# Covering a Threonine-Rich Loop and Its Neighboring Strands: A Minibinder on an Aspartic Peptidase Domain

The surface covered here is mostly a loop rich in threonine and methionine, flanked by a second loop with a serine and an isoleucine, a strand carrying a histidine, and a helix end carrying an arginine. It belongs to an aspartic peptidase DDI1-type domain-containing protein from *Ensete ventricosum*. The binder is a 63-residue minibinder. Its structures and the effects of its substitutions are all computed, likely perhaps, but not verified by measurement.

Target sequence: MVVTACITNSYVKCIMIDIGSSIDILYLDAFHELGMTNRDLIPMTSTLTGFTDDAITPEGVATLPVTFGDEPRIKTLMVHFMVVDLPSAYNVIIGRPTLNKLRAIVSTDHRSMKFPTSAGPGEIKNDPRELR

Starting binder sequence: PVKLHELSFDGDYLNLVFKQEASYEETKKVARELAEIFLGEPLEPVEEYEENGKYFFIFKEPQ

Backbone model:
Amino acid sequence: MVVTACITNSYVKCIMIDIGSSIDILYLDAFHELGMTNRDLIPMTSTLTGFTDDAITPEGVATLPVTFGDEPRIKTLMVHFMVVDLPSAYNVIIGRPTLNKLRAIVSTDHRSMKFPTSAGPGEIKNDPRELR
Amino acid sequence: PVKLHELSFDGDYLNLVFKQEASYEETKKVARELAEIFLGEPLEPVEEYEENGKYFFIFKEPQ
């Protein structure tokens, strides 16, 4: 399922919702398009896997606000992104850490994600029409 | 290679779970690095154990 959300002040498309991912990922090209620099990263030196079969050393971790949904049914979370220098069709992967914090329910049948907000249940539908 | 199975926050605790595909020493090094990044300072796990083919590291958020 591919969605759009607001990250910091920018509308970001091509966000993959992946319950199979143990982490949240921000690809380096998208990180730069958001206007972020090395100042916005906590560097990481360890190599790991957990979302791909390949071992990678992430560039670091960026903690950014992400707003899901449309007014008035929105939820904003601080997300710890693992920033990686890999080619991808997606800007962002939202994995289990954020989906659990959001208390999201993902429906493959309806191609949508629902989550509680202060203004009632929010919903985001699949938006596959644009790739970055 | 160190393989992350689960990363979660539960109250004041960060839970890191890894599949046992690397040595304990290599895995603990990664766990401590992640905990330092997420919690803002060098920490030792308050609990660590092995179960069902996985290494578990629990870190408490500092005050």
């Amino acid at each position: 399922m591919v969605v759009t959300a607001c990250i910091t002040n920018s509308y970001v498309k091509c966000i993959m919702i992946d319950i199979g991912s143990s982490i949240d990922i921000l690809y380096l090209d998208a990180f730069h398009e958001l206007g972020m620099t090395n100042r916005d990263l906590i560097p990481m030196t360890s190599t790991l896997t957990g979302f791909t079969d390949d071992a990678i050393t992430p560039e670091g971790v960026a903690t950014l606000p992400v707003t899901f949904g449309d007014e008035p049914r929105i939820k904003t979370l601080m997300v710890h992104f693992m920033v990686v220098d890999l080619p991808s069709a997606y800007n962002v992967i939202i994995g289990r850490p954020t989906l659990n914090k959001l208390r999201a329910i993902v429906s493959t049948d309806h191609r949508s994600m629902k989550f509680p907000t202060s203004a009632g249940p929010g919903e985001i539908k699949n938006d596959p029409r644009e790739l970055r | 290679p160190v393989k992350l199975h689960e990363l979660s926050f539960d109250g004041d605790y960060l839970n890191l779970v890894f599949k046992q595909e690397a040595s304990y020493e290599e895995t603990k090094k990664v766990a401590r690095e992640l905990a330092e990044i997420f919690l803002g300072e060098p920490l030792e796990p308050v609990e660590e154990y092995e179960e069902n083919g996985k290494y578990f590291f629990i870190f408490k958020e500092p005050q």

In the starting model, two parts of the binder meet the target. The N-terminal segment, V2 to F9, runs past target residues S22, T49, H80 and R96. One face of the first helix, V30 to F38, covers target residues I42 to S46, V61 and H80. Each step below changes the best design so far, called the reference.

## The N-terminal segment and the T49 loop

Step 1 makes three substitutions in the binder's first loop: P1->A, K3->F and L4->I. P1 and K3 only graze the target around T49, while L4 forms backbone hydrogen bonds with S22 and T49. The triple variant is predicted to bind the target more tightly than the reference, and all three changes are carried forward. In the new model A1 rests on T49, F3 covers T49 and G50, and I4 keeps both backbone bonds while its side chain reaches I23 and F51. Added nonpolar contact probably helps, though the three contributions cannot be separated.

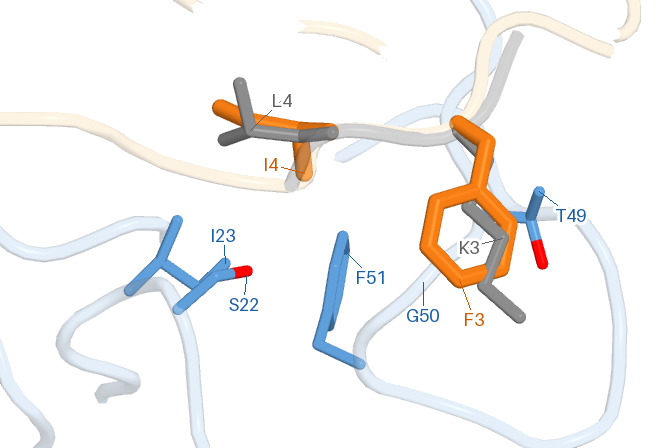
L4->I and K3->F beside target residues S22, I23, T49, G50 and F51, with the old side chains gray, the new ones orange and the target's residues blue. Only one of the repeated predictions is pictured each time, with dashes for its possible hydrogen bonds; the text follows the consensus of the predictions, so the two can differ.

Step 2 combines I4->R with I37->M. I4 has the contacts just described; I37, on the helix, sits against the target's I42, M44 and V61. Predicted affinity for the target, with the reference as the comparison, decreases greatly, and the reference stands. The model no longer places this variant reliably, so it offers no new contacts to read. A charged arginine is likely a poor replacement for a side chain lying against I23 and F51, but the share due to I37->M is unknown.

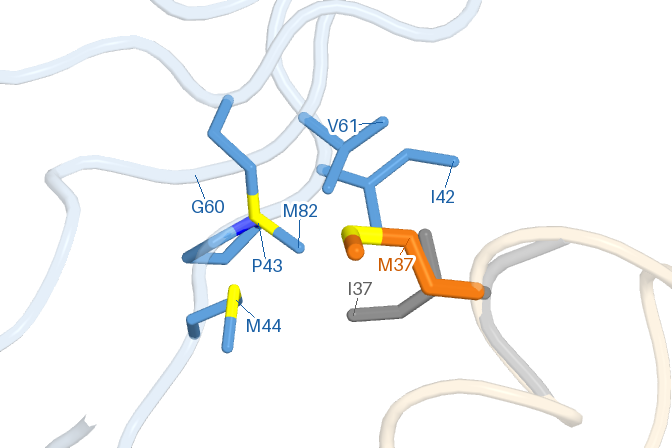
I37->M, laid onto the earlier design's pose, near target residues I42, P43, M44, G60, V61 and M82.

## The aromatic contacts at H80

Step 3 brings together F3->M, F9->W and F38->V. F3 covers T49 and G50, F9 lies on H80, and F38 touches both V61 and H80. In this binder the combination is predicted to reduce binding severely, so none of it is kept. With no dependable placement, the new side chains cannot be assigned partners. Three aromatic positions change size or character at once, which may be more than the interface tolerates.

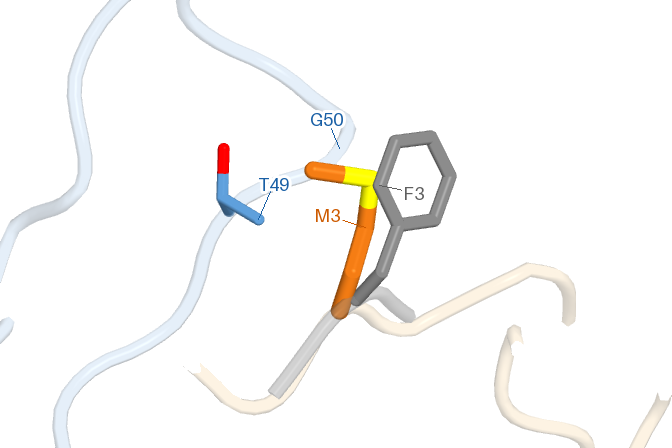
F3->M, laid onto the earlier design's pose, near target residues T49 and G50.

Step 4 pairs F9->V with F38->T, at the two binder residues that meet H80. The double variant is predicted to bind far less tightly than the reference, which remains unchanged. Both new residues still touch H80, and T38 still reaches V61. Elsewhere, I4 loses its backbone bond to S22 and its contact with I23, while the backbone bond of H5 moves from R96 to S22. Losing two aromatic rings probably weakens the hold on H80 even though contact persists.

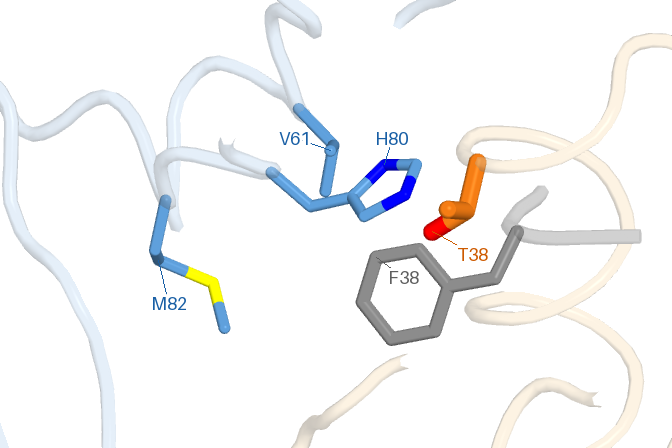
F38->T near target residues V61, H80 and M82.

## The strand beside R96 and the loop beside T49

Step 5 tests H5->R together with I37->M. The backbone of H5 hydrogen-bonds to the target's R96, and I37 lies against I42, M44 and V61. Predicted affinity falls far below that of the reference, and both changes are dropped. R5 makes only slight contact with S22 and R96, without the backbone bond. M37 gives up I42 but gains P58 and G60, and I4 again loses S22 and I23. Placing a positive arginine near the positive R96 is a plausible source of repulsion.

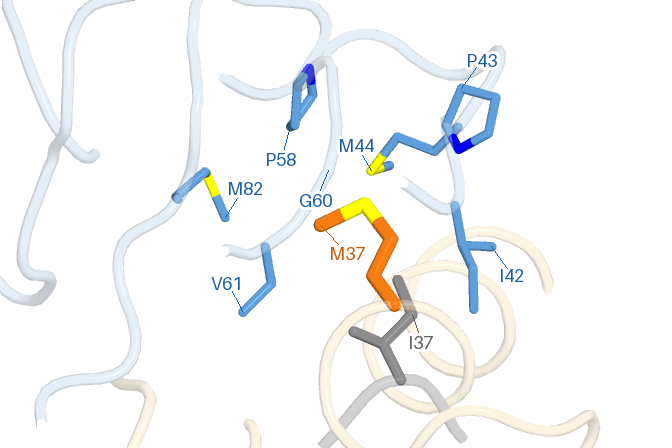
I37->M near target residues I42, P43, M44, P58, G60, V61 and M82.

Step 6 introduces A1->D, F3->M and E6->H. A1 and F3 sit on the T49 loop, and E6 has slight contact with S22 and R96. The three substitutions together are predicted to reduce binding by a wide margin; the reference is retained. The variant's position on the target is too uncertain to interpret. One likely factor is E6->H, which removes a negative charge near R96, but the model does not isolate it.

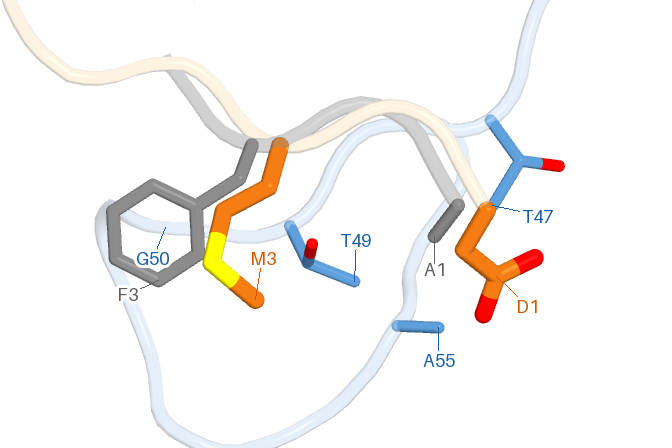
A1->D and F3->M near target residues T47, T49, G50 and A55.

Step 7 combines F3->L and H5->S. F3 covers T49 and G50, while H5 offers its backbone bond to R96. The variant is predicted to bind much less tightly than the reference, so neither change is adopted. S5 keeps the backbone bond, but L3 only brushes T49, and the neighboring I4 loses its backbone pairing with T49. Leucine has no aromatic ring, and probably covers this loop less well than phenylalanine.

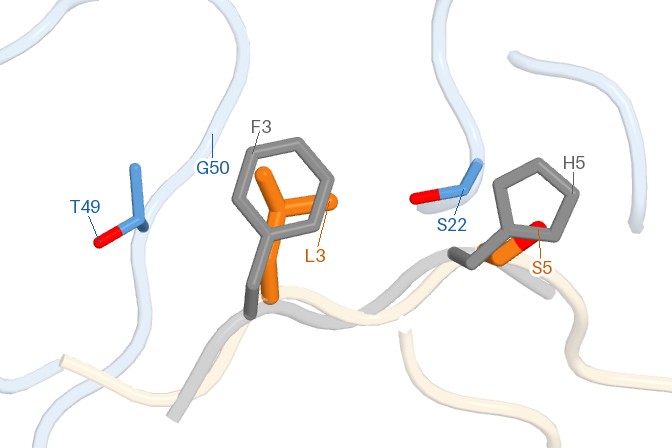
F3->L and H5->S near target residues S22, T49 and G50.

Step 8 joins F3->H to E33->F. F3 again covers T49 and G50. E33, on the helix, hydrogen-bonds through its side chain to both the backbone and the side chains of T45 and S46. Affinity is predicted to drop sharply relative to the reference, which is kept. H3 still lies on T49 and G50, but F33 now sits against I42 and M44 with no hydrogen bonds to T45 or S46. Phenylalanine's side chain cannot form such bonds, a likely part of the loss.

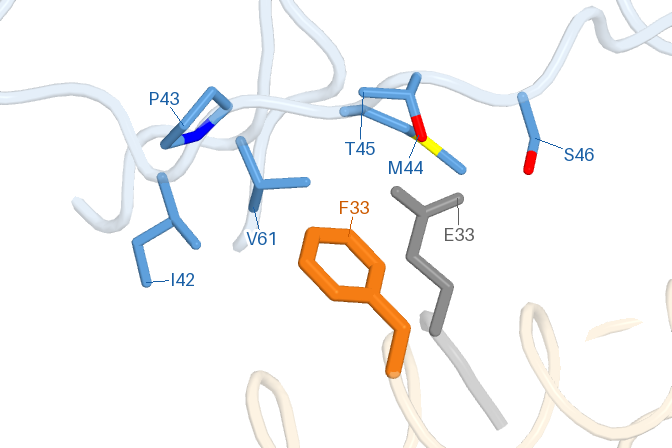
E33->F near target residues I42, P43, M44, T45, S46 and V61.

## The helix face over M44, T45 and S46

Step 9 makes T27->S and F38->H, both on the helix. T27 has no steady contact with the target; F38 touches V61 and H80. The pair is predicted to boost binding, and both substitutions enter the reference. S27 is still without a steady contact, and H38 keeps H80 but not V61. At the N-terminus, A1 and V2 gain contacts with T47, and I4 exchanges its backbone pairing with T49 and its touch on F51 for contact with L48. Histidine is smaller than phenylalanine yet still aromatic, which may suit the spot beside H80.

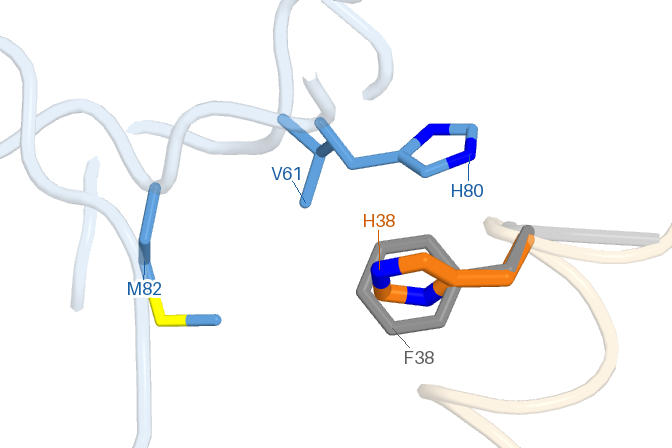
F38->H near target residues V61, H80 and M82.

Step 10 applies E33->G and I37->V. E33 bonds with T45 and S46 and also touches M44; I37 lies on I42, M44 and V61. This variant is predicted to bind far more weakly than the reference, and neither change goes forward. No trustworthy arrangement of the complex emerges. Glycine has no side chain with which to replace the glutamate's hydrogen bonds, a likely contributor, while the smaller valine may also cover less surface.

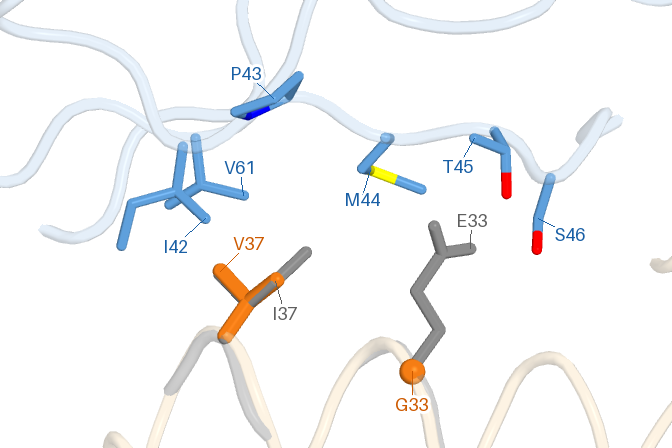
I37->V and E33->G, laid onto the earlier design's pose, near target residues I42, P43, M44, T45, S46 and V61.

Step 11 substitutes L7->H, E33->Q and L34->H. L7 rests on I23, E33 holds T45 and S46, and L34 covers M44. Predicted affinity is greatly reduced against the reference, which does not change. The model cannot settle the variant on the surface. Two nonpolar residues become polar where they face I23 and M44, a probable cost that cannot be separated from the loss of charge at position 33.

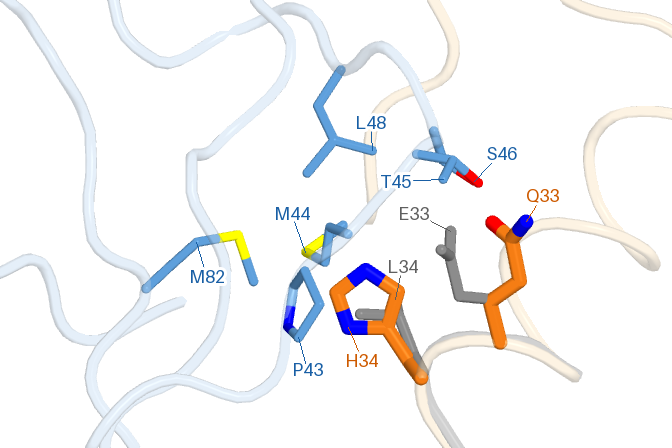
E33->Q and L34->H, laid onto the earlier design's pose, near target residues P43, M44, T45, S46, L48 and M82.

## The contacts around I23

Step 12 sets I4->L alongside E33->D. I4 bonds to S22 through its backbone and touches I23 and L48; E33 has its bonds to T45 and S46. Together they are predicted to reduce binding drastically, and the reference keeps both original residues. The new contacts cannot be read with confidence. Aspartate retains the negative charge but is shorter than glutamate, so it may not reach the same partners.

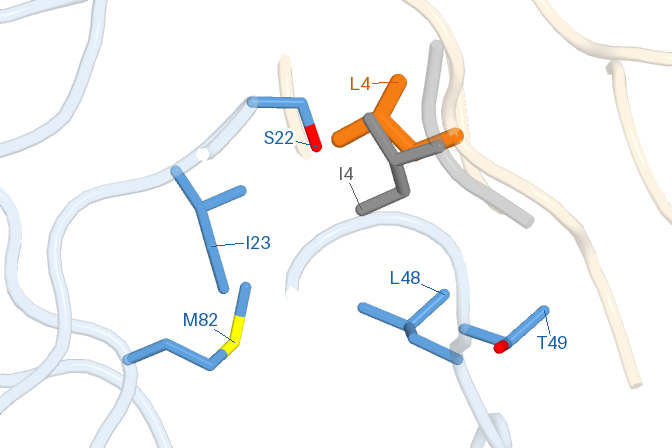
I4->L near target residues S22, I23, L48, T49 and M82.

Step 13 changes I4->G and E6->Q. I4 has the contacts given above, and E6 now grazes only S22. The double variant is predicted to bind much less tightly than the reference and is set aside. Its pose is unresolved. Glycine removes the whole side chain that meets I23 and L48, the likelier weakness, although E6->Q changes at the same time.

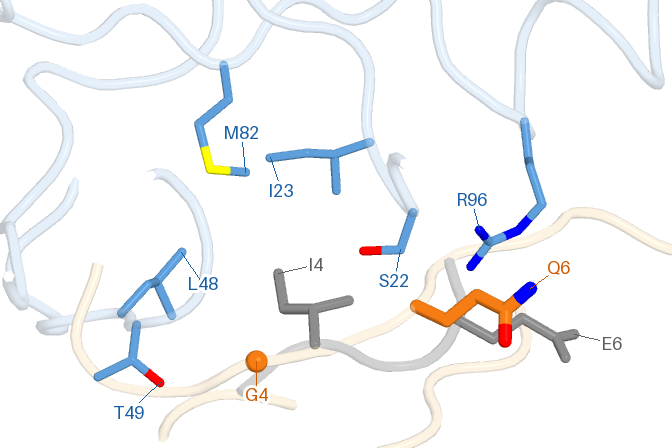
I4->G and E6->Q, laid onto the earlier design's pose, near target residues S22, I23, L48, T49, M82 and R96.

Step 14 pairs F9->Y with L34->S. F9 lies on H80 and L34 on M44. Measured against the reference, affinity is predicted to fall steeply; F9 and L34 stay. Nothing definite can be said about where the new residues sit. Serine is small and polar, so it probably covers M44 poorly, while the effect of tyrosine alone remains open.

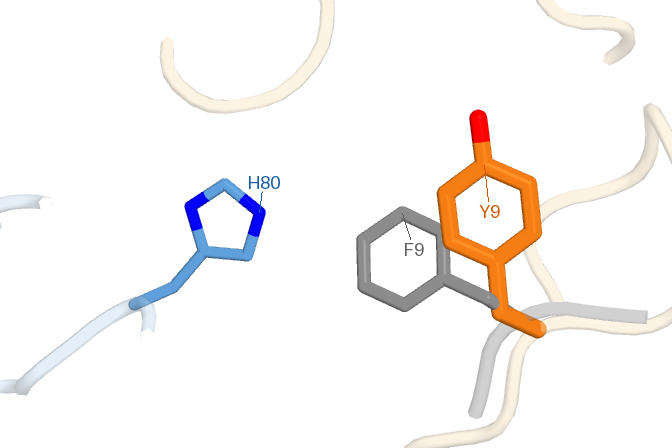
F9->Y, laid onto the earlier design's pose, near target residue H80.

Step 15 pairs L7->Y with L34->P. L7 touches I23, and L34 again covers M44. These substitutions are predicted to reduce binding heavily, leaving the reference as it was. The predicted complex is too ill-defined to supply contacts. Proline tends to disrupt the middle of a helix, so L34->P may disturb the neighboring helix residues as well.

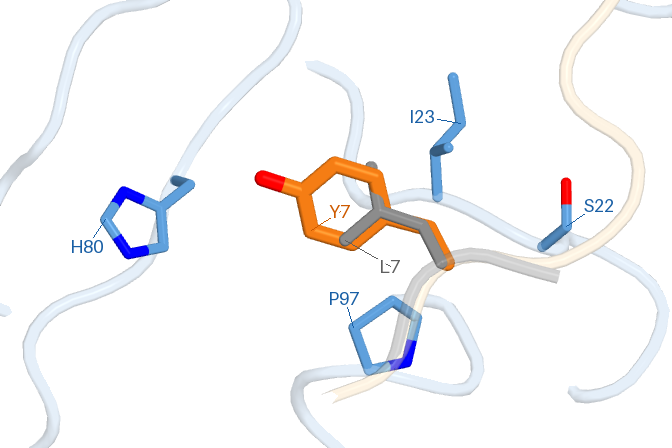
L7->Y, laid onto the earlier design's pose, near target residues S22, I23, H80 and P97.

## The second strand, the N-terminus and the helix

Step 16 replaces K19->L and E21->T. K19, on the second strand, has no steady contact with the target, and E21, in the loop after it, only skims T49. The variant is predicted to bind more tightly than the reference, and both changes are carried forward. L19 and T21 touch no more of the target than their predecessors did, but A1 and V2 now reach L48. The contacts do not explain how the substitutions bring this about.

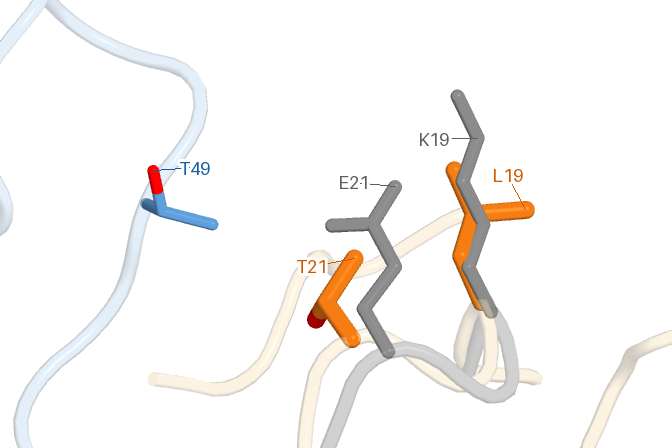
E21->T and K19->L near target residue T49.

Step 17 makes I4->S and L7->T, at two nonpolar residues that both touch I23. Predicted affinity, relative to the reference, decreases markedly, so I4 and L7 remain. The binder's placement becomes unreliable. Serine and threonine are smaller and more polar, and are likely to give I23 less nonpolar cover.

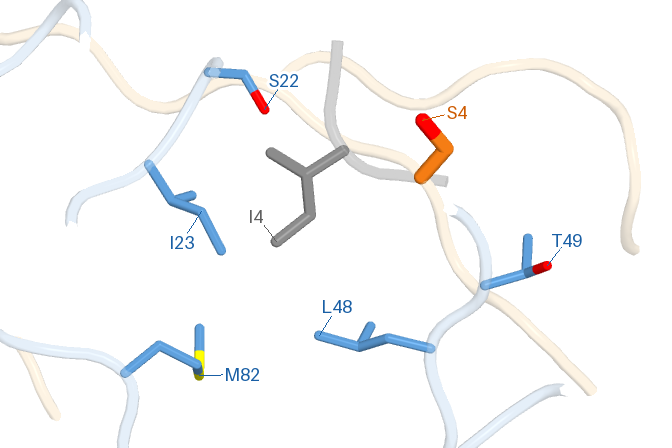
I4->S, laid onto the earlier design's pose, near target residues S22, I23, L48, T49 and M82.

Step 18 combines E33->Q with H38->Y. E33 touches M44 and hydrogen-bonds to the backbone and side chains of T45 and S46; H38 lies on H80. The pair is predicted to reduce binding, plainly but less drastically than many earlier combinations, and is not adopted. Y38 stays on H80. Q33 keeps hydrogen bonds to the side chains of T45 and S46 but loses those to their backbone, along with the touch on M44. Losing the negative charge at position 33 may matter, though Y38 could also contribute.

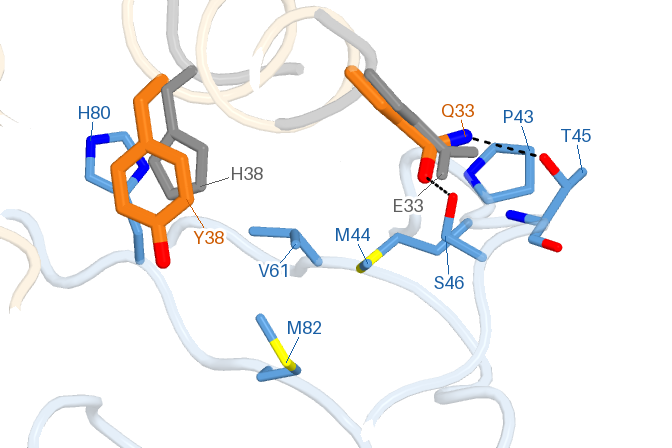
E33->Q and H38->Y near target residues P43, M44, T45, S46, V61, H80 and M82.

## The design that stands

The best design is the one reached at step 16. It differs from the start by P1->A, K3->F, L4->I, K19->L, E21->T, T27->S and F38->H, and it is predicted to bind far more tightly than the starting binder.

Final binder sequence: AVFIHELSFDGDYLNLVFLQTASYEESKKVARELAEIHLGEPLEPVEEYEENGKYFFIFKEPQ

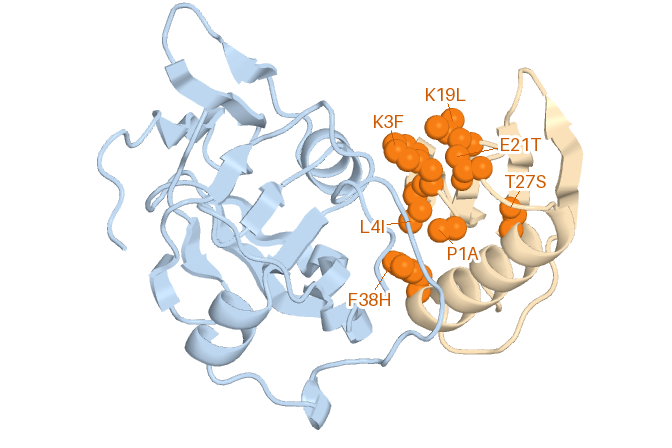
The whole final complex, with the target pale blue, the binder pale orange and the side chains that differ from the start shown as orange spheres.

## What this target wants from a binder

The predictions favor a nonpolar N-terminal segment along the T47 to G50 loop. Position 1 does well as a small alanine, and position 3 as phenylalanine; methionine, leucine and histidine at position 3 all appear in weaker combinations. Position 4 favors isoleucine, which meets I23 and L48 while its backbone bonds to S22. Leucine there serves the starting design, but arginine, glycine and serine occur only in variants that fare far worse. Position 7 favors leucine against I23 over histidine, tyrosine or threonine.

Near R96, the predictions favor keeping H5 and E6, and advise caution about adding positive charge. Against H80, they favor phenylalanine at position 9 and histidine at position 38.

On the helix, glutamate at position 33 looks best suited to T45 and S46: it offers both negative charge and reach, and every replacement tried accompanies a loss. L34 and I37 supply nonpolar cover for M44, I42 and V61, so polar residues or proline at 34 are best avoided, and methionine or valine at 37 has no support here.

Most of these substitutions were tested in combination, so the advice about any single residue remains tentative. The gains that came with changes at positions 19, 21 and 27 are a further caution: a predicted improvement can accompany substitutions that make little or no direct contact with the target.